# Swapping residues in a nanobody aimed at ribosomal protein L17

The target was the 50S ribosomal protein L17 from Candidatus Sungbacteria: MRHRKKGRKFGRERNIRRALMKSLAVSFFTKGRIETTEAKAKELRPFVERLISFGKNPTVAHRRIIAARVSPAITNAIIRMGEKMKSRNGGYTRVIKAGPRKSDSSQRAIIEAVE

The starting binder was a 121-residue nanobody: QVQLQESGGGLVQPGGSLRLSCAASGRTFSDVRMSWFRQAPGKEREFVAVAIFAYGQIFYADSVQGRFTVSRDDAKNTVYLQMNSLKPEDTAVYYCAINRDPYIDGEPDYWGQGTQVTVSS

The site combined a target helix, running through Ala19, Ser23, Val26 and Ser27, with a strand carrying Glu35 and Thr36. The nanobody's CDR2 lay against the helix, while its CDR3 paired with the strand and reached the target's Lys40. Residues are numbered sequentially along each chain, not by an antibody scheme.

Nothing here was measured: every structure and outcome is a computed prediction. Each round tested a pair of swaps on the working design, the best sequence up to that point.

## Round 1: R33I and I104G

The binder's Arg33, in CDR1, hydrogen-bonded to target Ser23 and Ser27, and its Ile104, in CDR3, rested against target Glu35. Once R33I and I104G were in the sequence, predicted affinity was lower.

No reliable binding pose emerged. Isoleucine's side chain cannot hydrogen-bond and glycine offers nothing to pack with, so either swap could have been responsible.

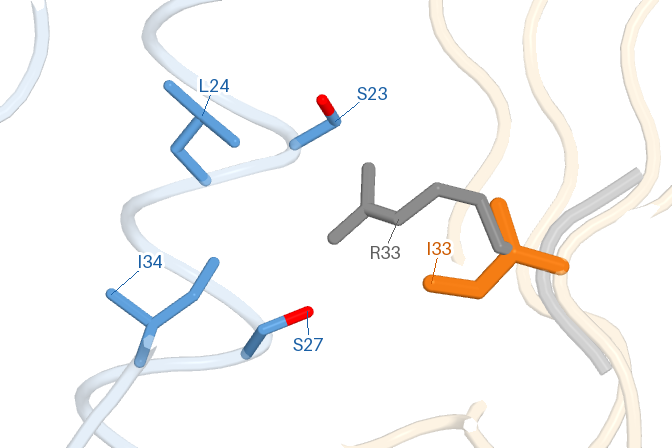
R33I overlaid on the earlier pose near target Ser23 and Ser27, with the old side chain gray, the new one orange and target residues blue. In every panel, a dashed line is a polar contact in that particular model; the text goes by what most predictions agree on, which may be fewer bonds.

## Round 2: Y103L and D105Y

In CDR3, Tyr103 lay against target Ser27, Thr30 and Lys31. Binder Asp105 touched target Leu24, hydrogen-bonded to Thr36 and the Arg108 region through side-chain or backbone atoms, and formed a salt bridge with Lys40. Both binder residues paired backbone to backbone with target Glu35. The Y103L/D105Y variant was predicted to bind far less strongly than the working design.

Its placement was uncertain. Losing a broad ring and a charge suited to lysine probably undermined the loop's hold on the strand.

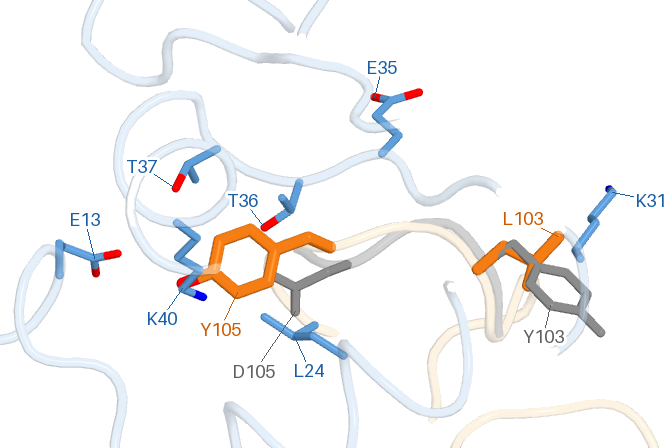
D105Y and Y103L overlaid on the earlier pose, with target Lys31, Glu35, Thr36 and Lys40.

## Round 3: Y55L and P102V

The binder's Tyr55, in CDR2, packed against target Val26 and Thr30, and the backbone of its Pro102 hydrogen-bonded to target Ser27. For Y55L with P102V, the predicted outcome was a large gain of affinity.

Leu55 and Val102 kept the same partners, while binder Ile52 lost touch with target Val26, so the contacts do not explain the gain. Leucine may have fitted the small nonpolar patch more neatly, or valine may have let CDR3 relax. Both swaps entered the working design.

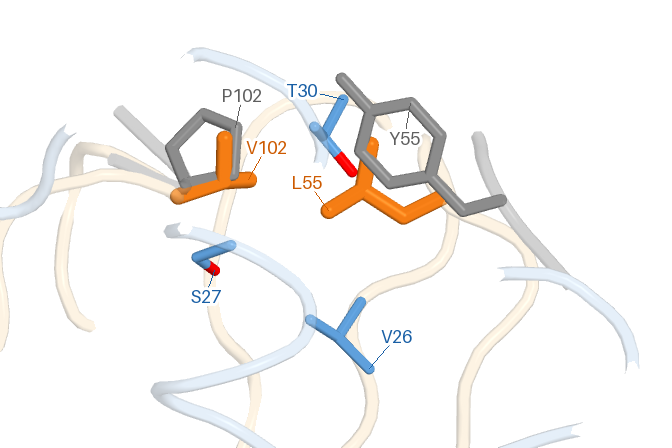
Y55L and P102V beside target Val26, Ser27 and Thr30.

## Round 4: Y103E and G106Y

Binder Tyr103 covered target Ser27, Thr30 and Lys31, while Gly106 only grazed target Arg101 and Arg108. The computed outcome of Y103E and G106Y was a large loss of binding.

The variant had no convincing pose. Glutamate would have replaced a packing surface with a negative charge near target Glu35, and tyrosine may have crowded the loop at position 106.

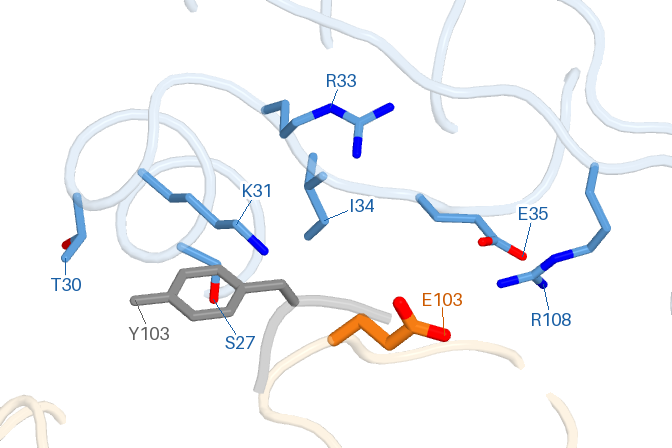
Y103E overlaid on the earlier pose among target Ser27, Thr30, Lys31 and Glu35.

## Round 5: D105S and D109E

These CDR3 aspartates formed salt bridges, Asp105 with target Lys40 and Asp109 with target Arg101. Placed in the working design, D105S and D109E appeared strongly unfavorable to predicted binding.

The complex could not be modelled with confidence. Because D109E preserved its charge and D105S did not, the missing partner for Lys40 was the likelier cause, though neither swap was tested alone.

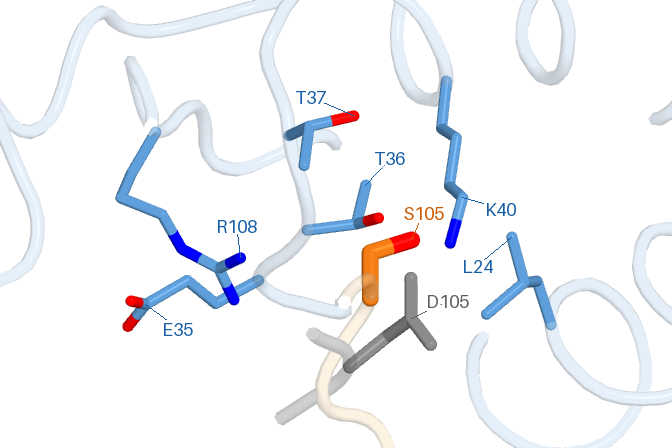
D105S overlaid on the earlier pose near target Glu35, Thr36 and Lys40.

## Round 6: F59T and I104L

In CDR2, Phe59 spread across target Ala19, Lys22, Ser23 and Val26, while binder Ile104 leaned on target Glu35. Given F59T and I104L, the variant was expected to fall far short of the working design.

No dependable pose was found. Threonine was probably too small to cover that stretch of helix, and leucine, though as hydrophobic as isoleucine, branches differently.

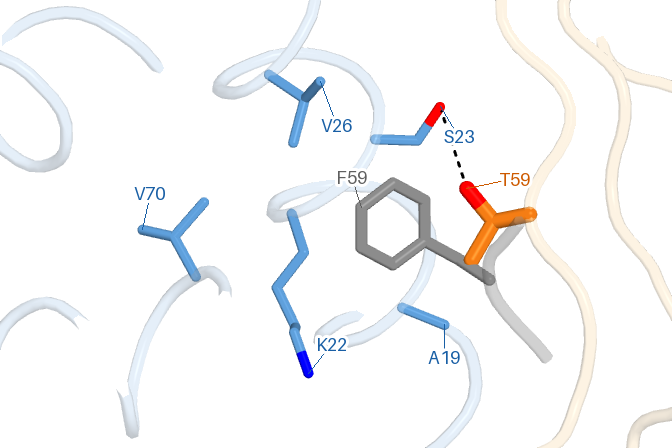
F59T with target Ala19, Lys22, Ser23 and Val26.

## Round 7: L55G and G106Y

Binder Leu55 sat on target Val26 and Thr30, and Gly106 brushed target Arg101 and Arg108. With L55G and G106Y in the sequence, predicted affinity was much lower.

The binding position was again unresolved. Glycine removed the packing that both tyrosine and leucine had supplied at position 55. However, G106Y had also been part of round 4's loss and could have contributed to both.

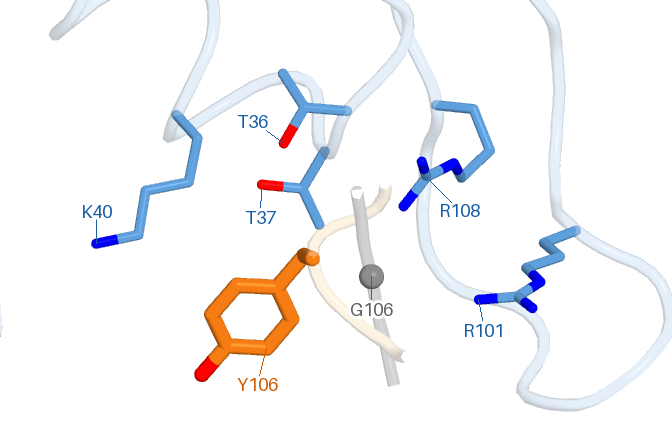
G106Y with target Lys40, Arg101 and Arg108.

## Round 8: Y103H and D105N

Binder Tyr103 and Asp105 both paired with the backbone of target Glu35, their side chains reaching target Lys31 and Lys40, respectively. The Y103H/D105N variant seemed, in the prediction, to bind much less strongly than the working design.

Even these modest swaps left no trustworthy pose. Histidine has a smaller ring, and asparagine has aspartate's shape without its charge, which suggested that resemblance was not enough at one or both positions.

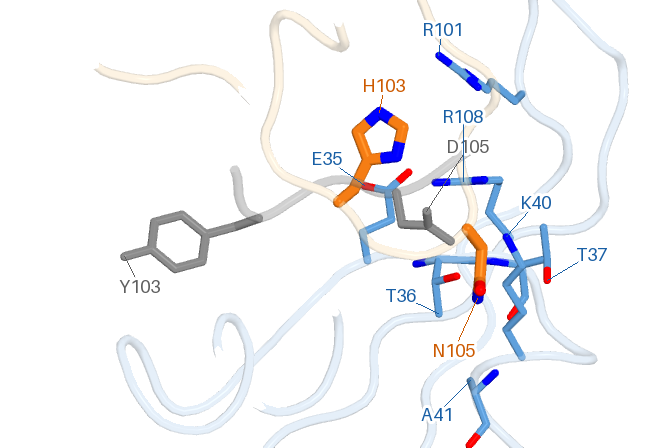
Y103H and D105N overlaid on the earlier pose near target Glu35, Thr36 and Lys40.

## Round 9: V102P and I104T

The backbone of binder Val102 hydrogen-bonded to target Ser27, and Ile104 lay against target Glu35. For V102P with I104T, the prediction was a steep loss of affinity.

The variant could not be placed reliably. Restoring proline may have undone part of round 3's gain, but the starting design had held a pose with it. That cast some suspicion on the smaller, more polar Thr104.

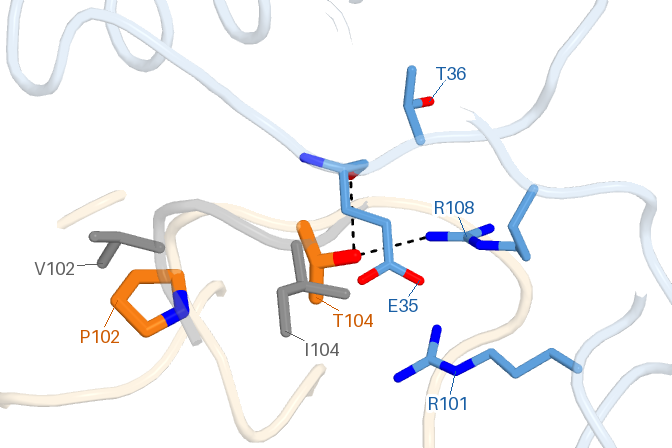
I104T and V102P with target Glu35, Thr36, Arg101 and Arg108.

## Round 10: Y103D and E107Q

Binder Tyr103 rested on target Ser27, Thr30 and Lys31. Further along CDR3, Glu107 made a backbone hydrogen bond to target Arg101 and touched target Asp104. The modelled outcome of Y103D and E107Q was a major loss of binding.

No clear pose remained. Like the earlier replacements at position 103, aspartate lacked tyrosine's large ring, a plausible common cause. E107Q also removed a negative charge near a target arginine.

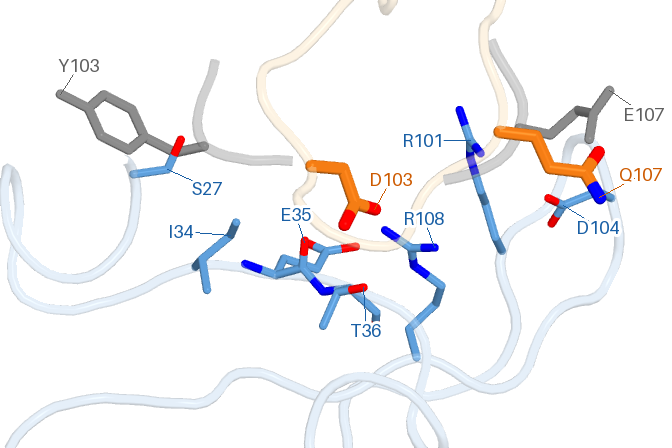
Y103D and E107Q overlaid on the earlier pose, with target Ser27, Glu35, Arg101 and Asp104.

## Round 11: I52L and Q57G

In CDR2, Ile52 touched target Ser23, while Gln57 packed against target Val26 and hydrogen-bonded to Ser71. Placed in the working design, I52L and Q57G were predicted to be favorable to binding.

Leu52 reached both Ser23 and Val26. Gly57 made no lasting contact, and binder Arg33 stopped packing against Ser23. Leucine may have taken over the nonpolar Val26 surface as glutamine vacated it, with glycine perhaps helping the loop turn. Both swaps were carried forward.

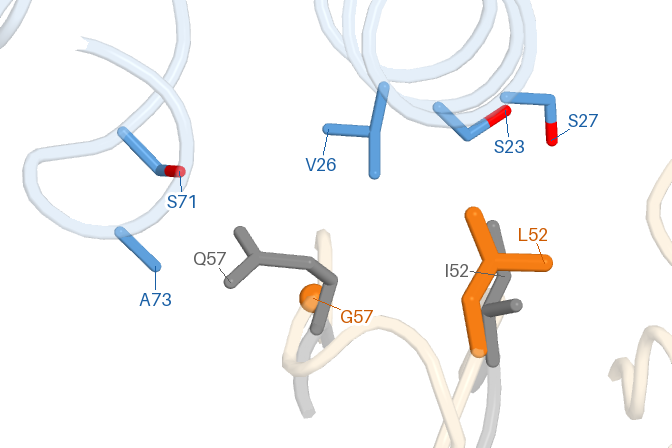
I52L and Q57G near target Ser23, Val26 and Ser71.

## Round 12: V50M and F59W

In CDR2, Val50 touched target Ser23, and Phe59 covered target Ala19, Lys22, Ser23, Val26 and, by now, Ser71. Given V50M and F59W, the variant was expected to surpass the working design.

Met50 reached target Ala19 and Leu20. Trp59 kept the helix contacts and traded the touch on Ser71 for a hydrogen bond to the backbone of target Val70, something phenylalanine's ring cannot donate. In the framework, Phe37 met target Ile16, and Phe47 and Ala61 met target Asn15. The hydrogen bonds from binder Arg33 to Ser27 and from binder Glu107 to Arg101 disappeared.

The larger side chains probably filled the space along the helix better, and both joined the working design.

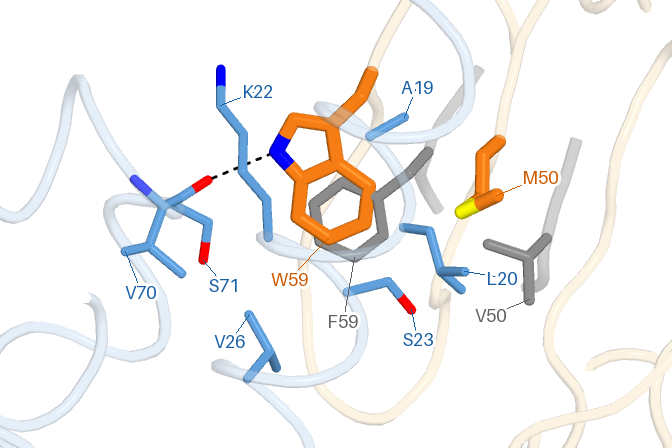
F59W and V50M with target Ala19, Leu20, Val26 and Val70.

## Round 13: L52A and G106K

Binder Leu52 packed against target Ser23 and Val26, while Gly106 scarcely reached target Arg101. Once L52A and G106K were in place, predicted affinity was far lower.

Ala52 had no steady contact. Binder Met50 lost target Ala19, and binder Gly56 lost its backbone hydrogen bond to target Ser71. Lys106 did pack against Arg101, and binder Tyr103 picked up target Ile34. Shrinking position 52 probably loosened CDR2, while a lysine beside an arginine may have added repulsion.

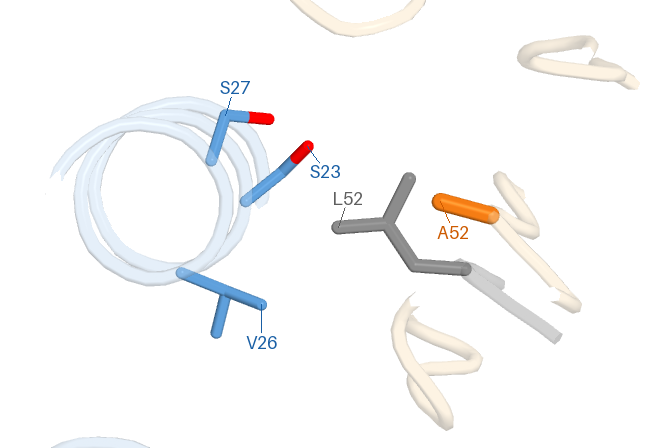
L52A beside target Ser23, Val26 and Ser27.

## Round 14: G56L and I104H

The backbone of binder Gly56, in CDR2, hydrogen-bonded to target Ser71, and Ile104 packed against target Glu35. The G56L/I104H variant was predicted to bind far less strongly than the working design.

Its pose was uncertain. Leucine may have crowded the CDR2 turn or resisted a backbone shape that glycine allows. Histidine, like the other replacements at position 104, lacked isoleucine's combination of nonpolar bulk and branching close to the backbone.

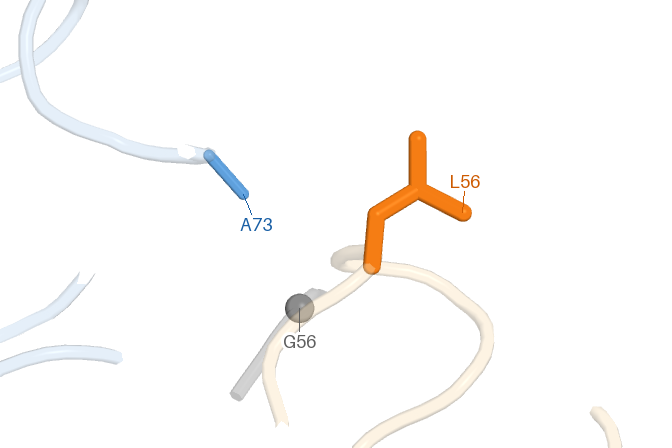
G56L near target Ala73.

## Round 15: V102A and Y103P

Binder Val102 hydrogen-bonded through its backbone to target Ser27, and Tyr103 both packed on the helix and paired with target Glu35. For V102A with Y103P, the predicted outcome was a large loss of affinity.

No credible pose appeared. Proline has neither an aromatic ring nor a backbone NH, so it could have disrupted packing and strand pairing together. Alanine's share could not be separated.

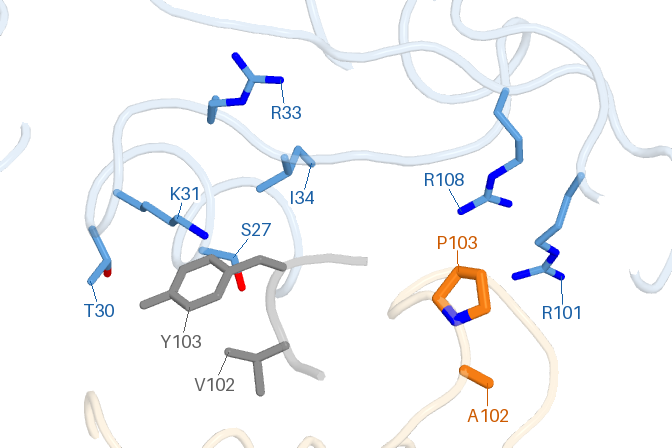
Y103P and V102A overlaid on the earlier pose near target Ser27, Thr30 and Lys31.

## Round 16: R33M and W59I

Binder Arg33 now only skimmed target Leu20 and Ser23, whereas Trp59 covered the helix and hydrogen-bonded to target Val70. The computed outcome of R33M and W59I was a large loss of binding.

The variant had no well-defined pose. With Arg33 so lightly engaged, W59I seemed the likelier cause: as with threonine in round 6, position 59 was left without a flat aromatic face.

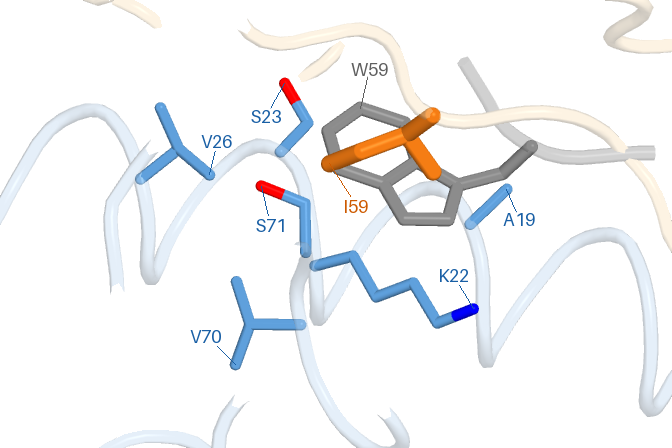
W59I with target Ala19, Lys22, Val26 and Val70.

## The best design

The best design came from round 12 and carried V50M, I52L, Y55L, Q57G, F59W and P102V. It was predicted to bind far better than the start, with a confidently modelled interface.

Its sequence was: QVQLQESGGGLVQPGGSLRLSCAASGRTFSDVRMSWFRQAPGKEREFVAMALFALGGIWYADSVQGRFTVSRDDAKNTVYLQMNSLKPEDTAVYYCAINRDVYIDGEPDYWGQGTQVTVSS

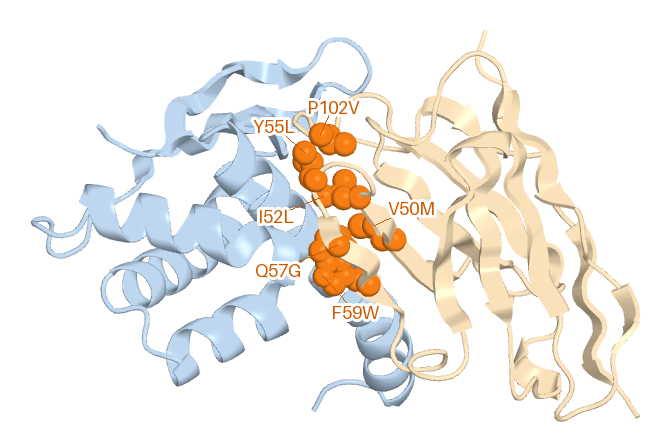
The final complex, with the target pale blue, the binder pale orange and side chains that differ from the start as orange spheres.

## What this target wants

Because swaps came in pairs, preferences at single positions remain inferences. Along the target helix from Ala19 to Thr30, the predictions favored substantial nonpolar side chains in CDR2: Met50, Leu52, Leu55 and an aromatic at position 59, with tryptophan also able to hydrogen-bond to target Val70. Glycine suited binder positions 56 and 57. The framework extended the interface, with Phe37 and Phe47 against target Ile16 and Asp62 bridging to target Arg18.

In CDR3, the predictions favored Val102 followed by the original Tyr103, Ile104 and Asp105. That stretch supplied a broad ring for the helix end, a branched side chain against target Glu35, backbone pairing with the strand and a negative charge for target Lys40.

The predictions argued against replacing binder residues 103 to 105, even with close relatives, against shrinking positions 52, 55 or 59, and against adding bulk at Gly56 or Gly106.